Target, a Knr4/Smi1-like domain-containing protein from Flavobacteriales: MNNFILTEQVVTTLDVSNLEFEIGITLPEKYKEHILRFNGGCPDEKDCFKGKVIAHFYPIKYGKSPLEKTYDRIKDLLPNKFLNFAYDGGGNPFCFNLNDGINYGKIYYCPMDMGEVEPEFLANSFEEFMNGLTEDCDY

Starting antibody Fv, with its heavy and light chains each numbered sequentially: VH: EVKLLESGGGLVQPGGSQKLSCAASGFYLFVIHMSWVRQAPGKGLEWIGEISFDGSETNYTPSLKDKFIISRDNAKNTLYLQMSKVRSEDTALYYCARLGSGGSLYWGQGTTLTVSS VL: DIVMTQAAFSNPVTLGTSASISCRSSKSLTRRRRVKSYYWYLQKPGQSPQLLIYQVSKRASGVPDRFSSSGSGTDFTLRISRVEAEDVGVYYCAQSEDFLYTFGGGTKLEIK

Computed backbone of the complex, before any changes:
């Protein structure tokens, strides 16, 4: 179990439901379980997945740049119903694919520093992603 | 092609103000954290500060925080460095840099600011 | 502030031999349980700095495997096997803990 530091104020199930209503998208259950324990912040120890460093998770409701605001700013640059949930040291987002169907909840790295976004598949679920975090990047 | 191009250097009088620009191309600035670094002639690298992708947070080298303001205009894909009350010690090559994965820096070519004596 | 200390010059090296460049931080770089925010940059004559190493030991894209880096706590070393003429320049160590980036003073690599 990876600990998170520098988290924002704890949120409630109502706060999570309000987020889903605001963005018009249902969030993966394991991600909702995570943000109820750790709102934003960064992984304390294991922060690497397939050579990508996870610097921070976006908080909801609280913080200077909560998910509600950042999603609104970048959603038109992302593929349809991709939702940013974390970012690397440069600000490139990690996203869920939240389209209905077999791809729902899959995780992609969406580098935005090369013009058009070309999502790179990472994991089949948030649980797989979190369980796959390591201390070392193989890159 | 990903490119950072600094401009706005040149000769400036002591006590004056100057604003440097960094034009980004090949990527969208508003999703990437950015930084400024300077290098005085014959000297090493000195980090000035960084600004978050949305401009909501800035961090500066403590000894420099009252001299510099980092800002960004994401609609113009441009990063700025505003400096005030320049002195001869501010003569340097000024680089902008983007932050990559893990916080590493990827540098532009730099623009030279010369403070006349 | 964390001060990064390097010697200003390496011993001049013969082409094809090995070189080592040391860097010491004034404070252990273990904010978490391991060092992650540690870098090496090379500035060749007349050029902008370029990333060589990140996360203590990871080579940046395009960096030859004759470059390696190791270290922990306060002591860090960049090693260059089979030094080539193109390796001439100033090598900077750097750290980025606690939202502050600091560079070492740079070590100039010279070829005999």
């Amino acid at each position: 179990m990876n600990n998170f530091i520098l988290t924002e104020q704890v949120v409630t199930t109502l706060d999570v439901s309000n987020l889903e209503f605001e963005i018009g998208i249902t969030l993966p259950e394991k991600y909702k379980e995570h943000i109820l324990r750790f709102n934003g912040g960064c992984p304390d120890e294991k922060d690497c997945f397939k050579g990508k460093v996870i610097a921070h998770f976006y908080p909801i409701k609280y913080g200077k740049s909560p998910l509600e605001k950042t999603y609104d700013r970048i959603k038109d640059l992302l593929p349809n119903k991709f939702l940013n949930f974390a970012y690397d040291g440069g600000g490139n987002p990690f996203c869920f694919n939240l389209n209905d169907g077999i791809n729902y909840g899959k995780i992609y790295y969406c580098p935005m520093d090369m013009g058009e976004v070309e999502p790179e598949f990472l994991a089949n679920s948030f649980e797989e992603f979190m369980n796959g975090l390591t201390e070392d990047c193989d890159y | 092609e990903v490119k950072l191009l600094e401009s706005g250097g040149g000769l400036v009088q002591p006590g004056g103000s100057q604003k440097l620009s960094c034009a980004a191309s090949g990527f969208y600035l508003f999703v990437i954290h950015m930084s400024w670094v300077r290098q005085a002639p014959g000297k090493g690298l000195e980090w000035i500060g960084e600004i978050s992708f949305d401009g909501s947070e800035t961090n500066y080298t403590p000894s420099l925080k009252d001299k510099f303001i980092i800002s960004r205009d994401n609609a113009k894909n441009t990063l700025y460095l505003q400096m005030s009350k320049v002195r001869s010690e501010d003569t340097a090559l000024y680089y902008c840099a983007r932050l990559g994965s893990g916080g590493s820096l990827y540098w532009g070519q730099g623009t030279t600011l010369t403070v006349s004596s | 502030d964390i001060v990064m200390t390097q010697a200003a010059f390496s011993n001049p090296v013969t082409l094809g031999t090995s070189a080592s460049i040391s860097c010491r931080s004034s404070k252990s770089l273990t904010r978490r349980r391991r060092v992650k925010s540690y870098y090496w940059y090379l500035q060749k004559p007349g050029q902008s700095p370029q990333l060589l190493i990140y996360q203590v030991s990871k080579r940046a894209s395009g960096v030859p495997d004759r470059f390696s880096s190791s270290g922990s706590g306060t002591d860090f070393t960049l090693r260059i096997s089979r030094v080539e003429a193109e390796d001439v320049g100033v090598y900077y160590c750097a750290q980025s803990e606690d939202f502050l980036y600091t560079f070492g003073g740079g070590t100039k690599l010279e070829i005999k």

All structures and binding outcomes were computed, and none were measured.

The first variant swapped E to T at heavy position 57, where the glutamate had grazed target K64. This left an equally good predicted binder. Threonine made no lasting contact, suggesting that the original one mattered little, and the starting design remained the current lead.

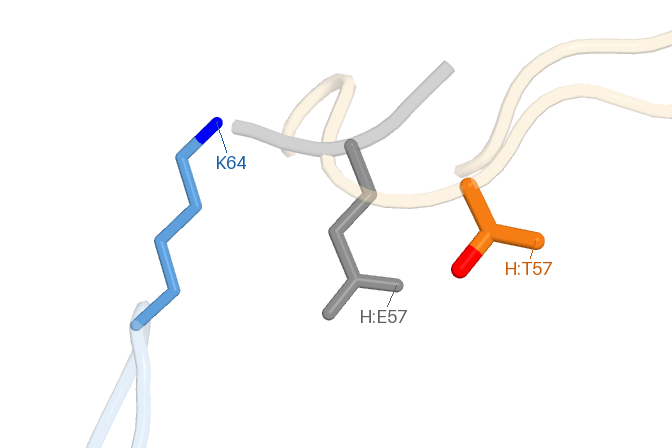
E to T at heavy 57 beside target K64, with the old side chain gray, the new one orange and the target blue. Dashes in these pictures mark polar contacts in a single prediction; some don't hold up in repeat predictions, and the text doesn't count them.

The next variant combined Y to H at heavy 28, F to L at heavy 30 and H to F at heavy 33. The tyrosine had brushed target L77 and G115, the phenylalanine had rested on L77, and the histidine had covered G90 and G91. The set was flagged as probably tighter and became the current lead. Heavy H28 settled against target L77, while heavy L30 made only light contact. Heavy F33 kept a backbone hydrogen bond to target G90 and reached Y87. Better aromatic packing may have helped, but no swap was isolated.

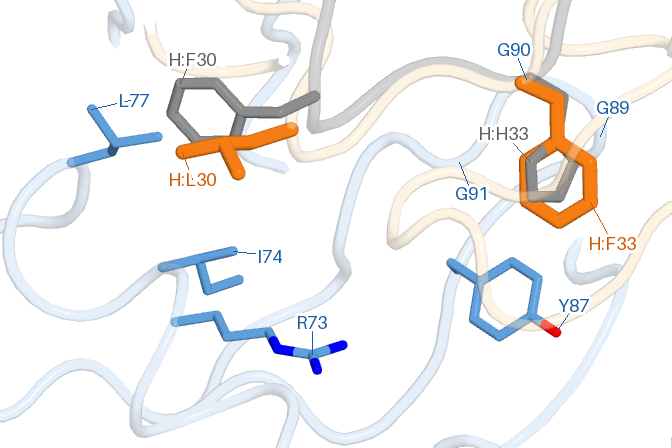
H to F at heavy 33 and F to L at heavy 30, with target L77, Y87 and G90.

F to I at heavy 53 came with R to Y at light 34 and K to N at light 58. The old residues had met target Y58, T70 and Y87; E135; and C137, respectively. The target was predicted to find this an essentially unchanged partner, and it was not kept. Heavy I53 touched target Y87 and G91, and light Y34 touched A55 and G89, perhaps offsetting the lost contacts.

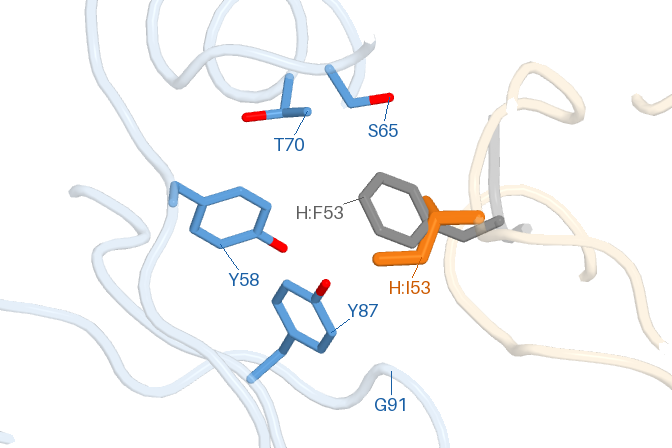
F to I at heavy 53, with target Y58, T70 and Y87.

V to A at heavy 31 shortened a side chain lying against target I74 and M112. What this did to predicted binding was strengthen it greatly, and the swap was kept. Alanine retained only M112, so valine had perhaps crowded this spot.

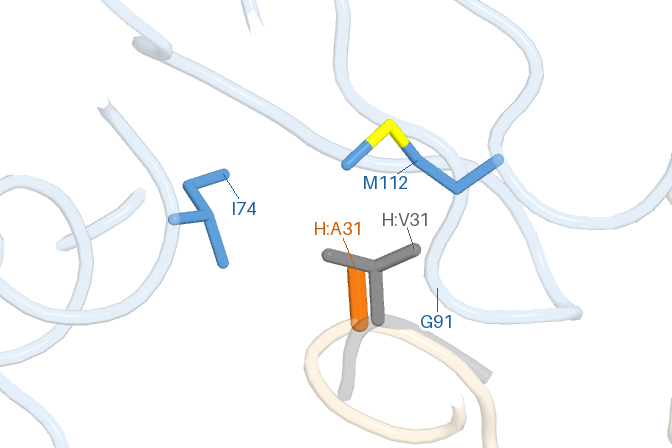
V to A at heavy 31, with target I74 and M112.

G to S at heavy 26 and F to L at heavy 33 replaced residues whose backbones had bonded to target G115 and G90, respectively. The pair appeared highly detrimental to predicted binding and was dropped. Both hydrogen bonds disappeared, the binder shifted, and contacts with target L77 were lost. Either swap could have unseated the first heavy loop.

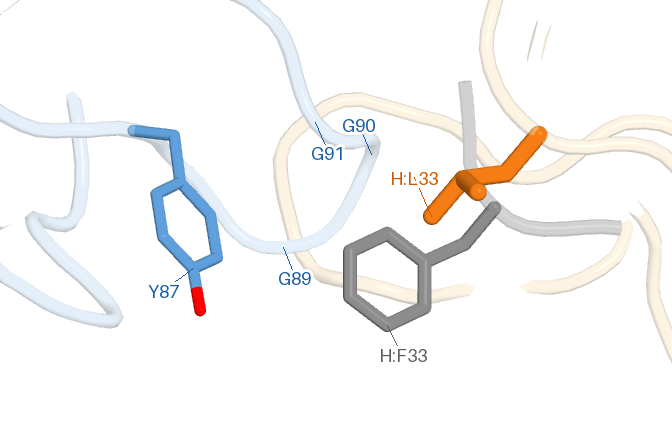
F to L at heavy 33, with target Y87, G90 and G91.

F to N at heavy 33 accompanied R to I at light 33. The ring had covered target Y87, G90 and G91, whereas the arginine had only skimmed E45 and E135. The swaps left a far weaker predicted binder that could not be placed reliably. Loss of the ring seemed the likelier cause.

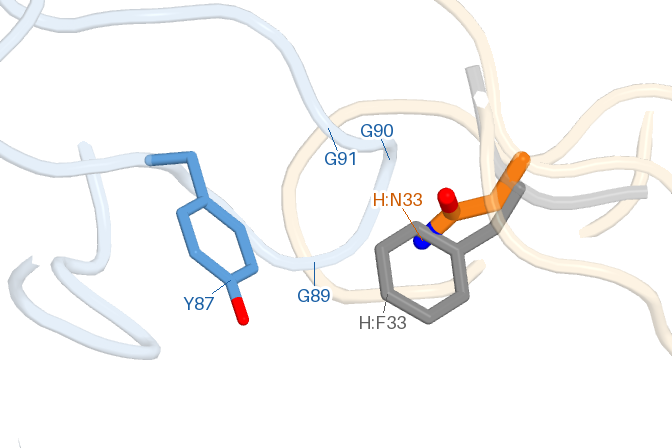
F to N at heavy 33, with target Y87, G90 and G91.

Another variant carried F to W at heavy 33, S to V at heavy 101 and R to K at light 34. Besides the same ring, it replaced a serine bonded to target D88 and an arginine engaging D47 and E135. It was flagged as probably much looser than the current lead, and no dependable complex emerged. Tryptophan may have been too large, though the other swaps could have contributed.

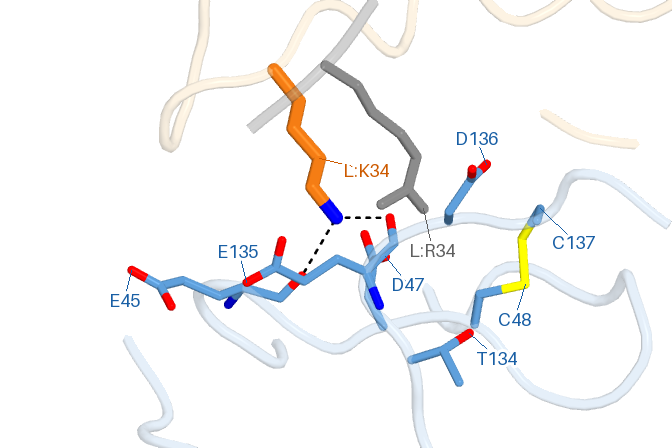
R to K at light 34, with target D47 and E135.

G to S at heavy 26, A to L at heavy 31 and S to E at heavy 56 altered contacts with target G115, M112, and K64 and S65, respectively. With these engineered in, the target was expected to find a looser partner. Heavy L31 reached target L77 and heavy E56 met R73, but the old hydrogen bonds from heavy 26 and 56 were gone. Those losses or renewed crowding could have been responsible.

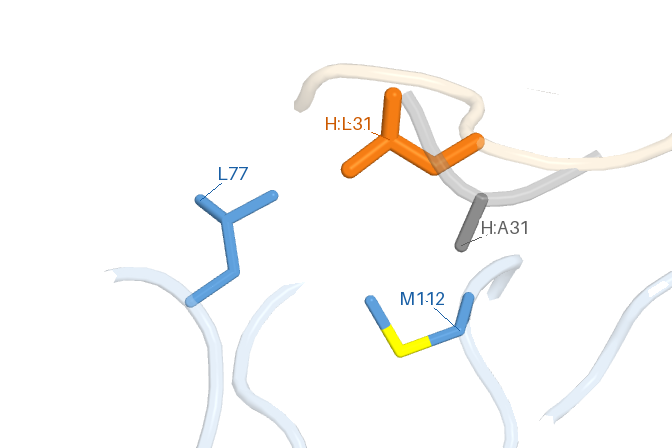
A to L at heavy 31, with target L77 and M112 and the old binder overlaid on the new pose.

S to D at heavy 56 alone replaced the serine that touched target K64 and hydrogen-bonded to S65. Its effect on modelled binding was to weaken it. Aspartate formed a salt bridge with target K69, which apparently did not repay the loss of the serine's contacts.

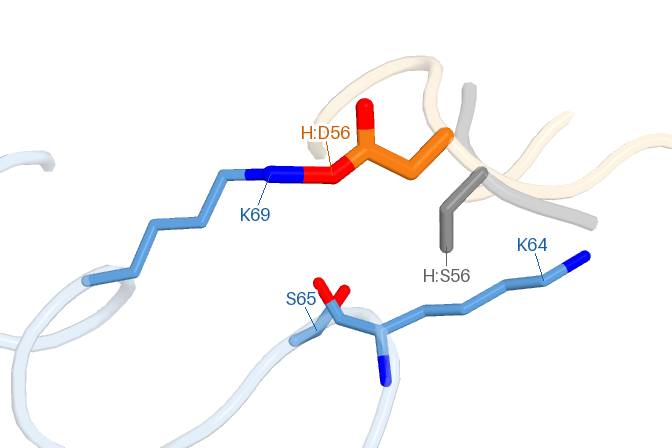
S to D at heavy 56, with target K64, S65 and K69.

R to Y at heavy 98 changed the salt-bridge partner of target D113. The swap appeared detrimental to predicted binding. Tyrosine still lay against D113, suggesting that the positive charge had mattered beyond simple contact.

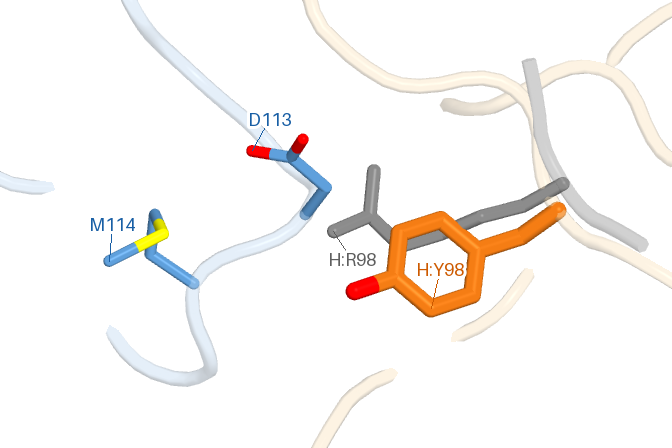
R to Y at heavy 98, with target D113 and M114.

L to S at heavy 99, G to V at heavy 102 and R to Q at light 33 came together. The leucine had grazed target G89 and G90, the glycine had no regular partner, and the arginine had skimmed E45 and E135. They left a weaker predicted binder, so the current lead stood. The new residues made only marginal contacts and heavy S56 lost target K64, which did not clearly explain the decline.

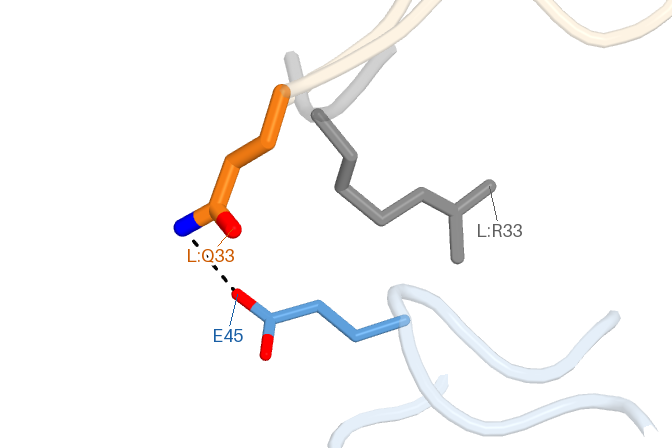
R to Q at light 33, with target E45 and the old binder overlaid on the new pose.

I to L at heavy 32 reshaped a side chain resting on target M112 and D113. It was flagged as probably tighter and joined the current lead. Leucine kept both partners, and heavy L30 gained target I74. Moving the side-chain branch away from the backbone may have let the loop sit better.

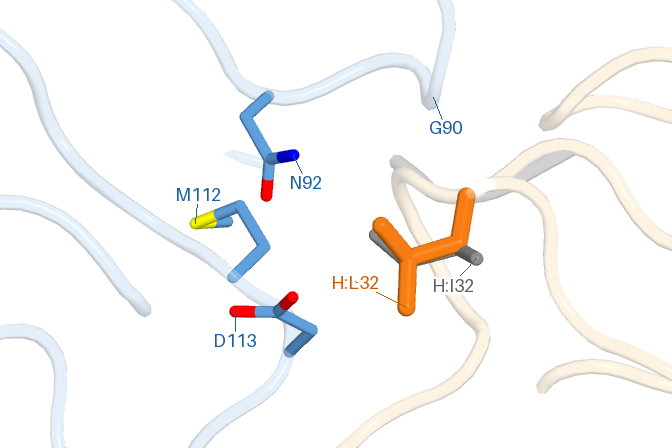
I to L at heavy 32, with target M112 and D113.

K to R at light 36 replaced a lysine paired with target D47. The target was predicted to find a comparable partner, and lysine was retained. Arginine preserved the salt bridge and bonded to the target E135 backbone, but light K58 lost its bridge to target D138, possibly cancelling the gain.

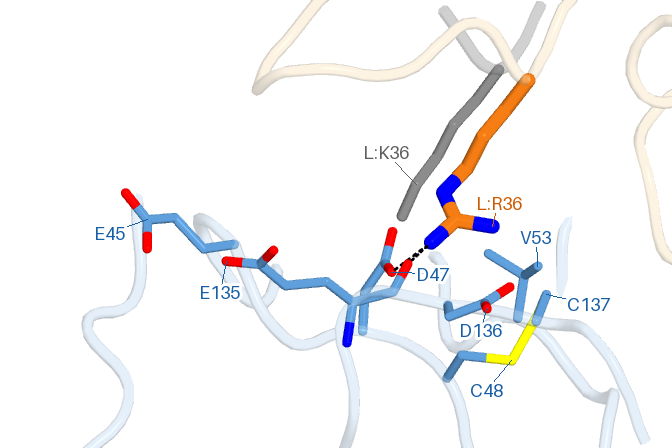
K to R at light 36, with target D47 and E135.

L to I at heavy 30, L to G at heavy 32 and R to E at heavy 98 followed. The first leucine had touched target R73, I74 and L77, the second M112 and D113, and the arginine D113. What they did to computed binding was weaken it sharply, leaving no trustworthy placement. Lost packing and repulsion between glutamate and target D113 were plausible but inseparable causes.

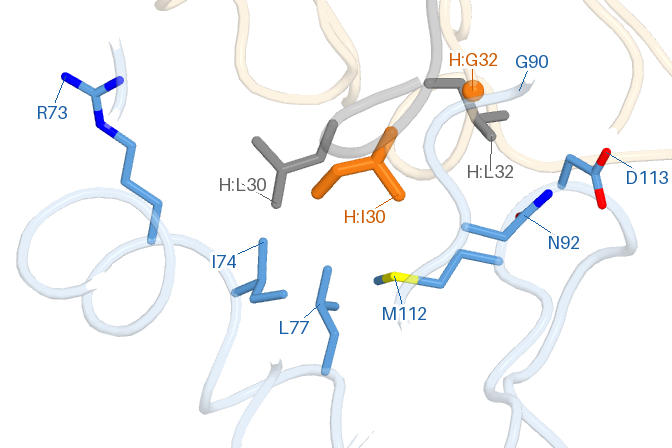
L to I at heavy 30 and L to G at heavy 32, with target L77, M112 and D113.

F to N at heavy 53 was paired with R to K at light 32. The ring had contacted target Y58, S65, T70 and Y87, and the arginine had bridged to D44. The pair appeared strongly detrimental to predicted binding. Lysine kept the bridge, whereas asparagine offered only a hydrogen bond to target Y58. A polar amide may have suited this partly aromatic patch poorly.

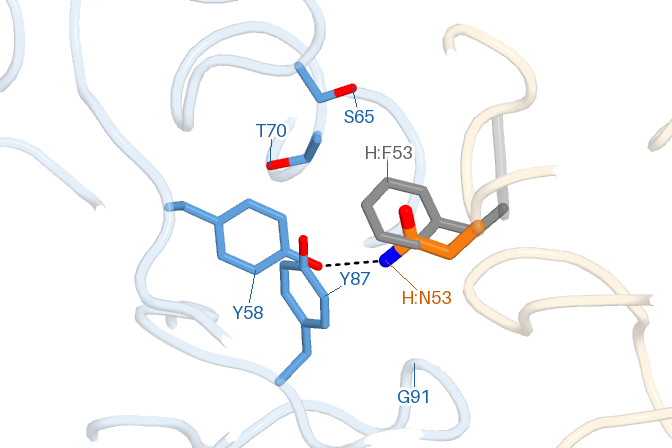
F to N at heavy 53, with target Y58, T70 and Y87.

L to F at heavy 32 and G to Y at heavy 100 enlarged the residue against target M112 and D113 and the glycine bonded to the target G90 backbone. They left a much weaker predicted binder, without a credible bound arrangement. One or both rings probably lacked room.

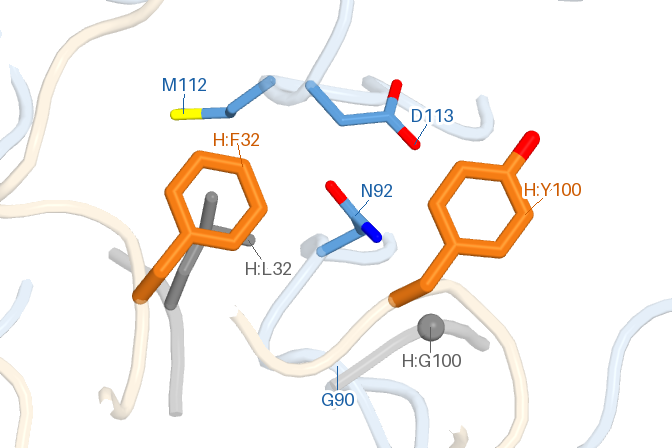
L to F at heavy 32 and G to Y at heavy 100, with target G90, M112 and D113.

F to P at heavy 53 and V to L at light 35 replaced the ring against target Y58, S65, T70 and Y87 and a valine with no persistent contact. This variant was flagged as probably tighter and became the current lead. Proline merely brushed target R73, and leucine found no stable partner. Elsewhere, heavy L30 gained a backbone hydrogen bond to target R73, light R33 reached C42 and light K36 bonded to E135, while light R34 disengaged. The direct contacts did not explain the gain, although proline may have favorably constrained its loop.

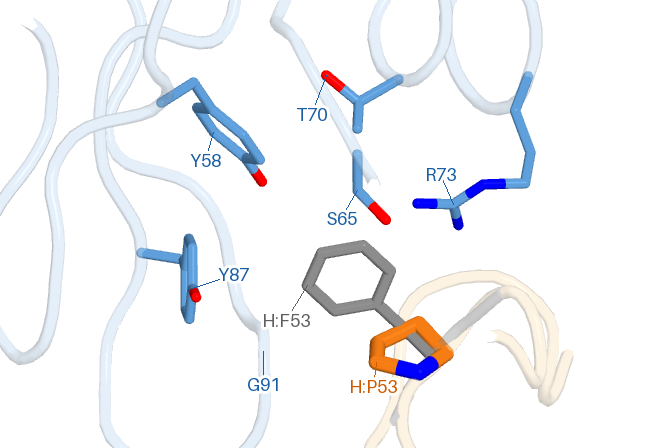
F to P at heavy 53, with target Y58, R73 and Y87.

That variant was the best overall and was predicted to bind far better than the start. It carried heavy H28, L30, A31, L32, F33 and P53, and light L35.

Final sequence: VH: EVKLLESGGGLVQPGGSQKLSCAASGFHLLALFMSWVRQAPGKGLEWIGEISPDGSETNYTPSLKDKFIISRDNAKNTLYLQMSKVRSEDTALYYCARLGSGGSLYWGQGTTLTVSS VL: DIVMTQAAFSNPVTLGTSASISCRSSKSLTRRRRLKSYYWYLQKPGQSPQLLIYQVSKRASGVPDRFSSSGSGTDFTLRISRVEAEDVGVYYCAQSEDFLYTFGGGTKLEIK

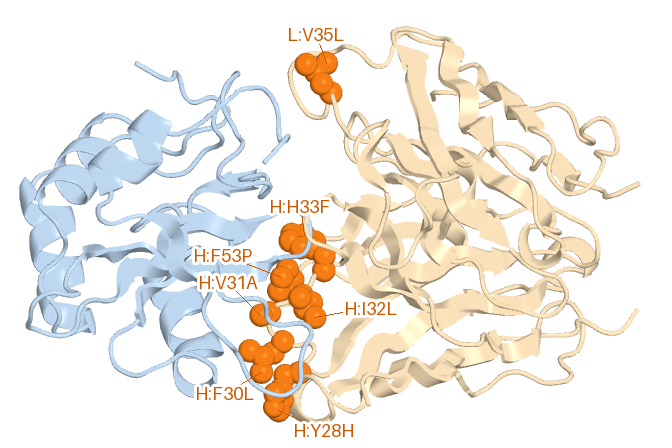
The final complex, with the target pale blue, the binder pale orange and the changed side chains as orange spheres.

Overall, the predictions favored a closely fitted first heavy loop: H28 and L30 against the target helix bearing L77, a small A31 and a leucine at 32 against target M112, and F33 over target Y87, G90 and G91. They also favored keeping a positive heavy R98 opposite target D113, a neutral heavy S56 bonded to target S65, and glycines at heavy 26 and 100 making backbone hydrogen bonds. Heavy 53 accepted several nonpolar residues, and basic light-chain residues met the target's acidic patch with some freedom.

The predictions disfavored acids at heavy 56, loss of charge at heavy 98 and extra bulk at heavy 31. On the weaker evidence of combined swaps, they also argued against L, N or W at heavy 33, G or F at heavy 32, N at heavy 53, and replacing either hydrogen-bonding glycine.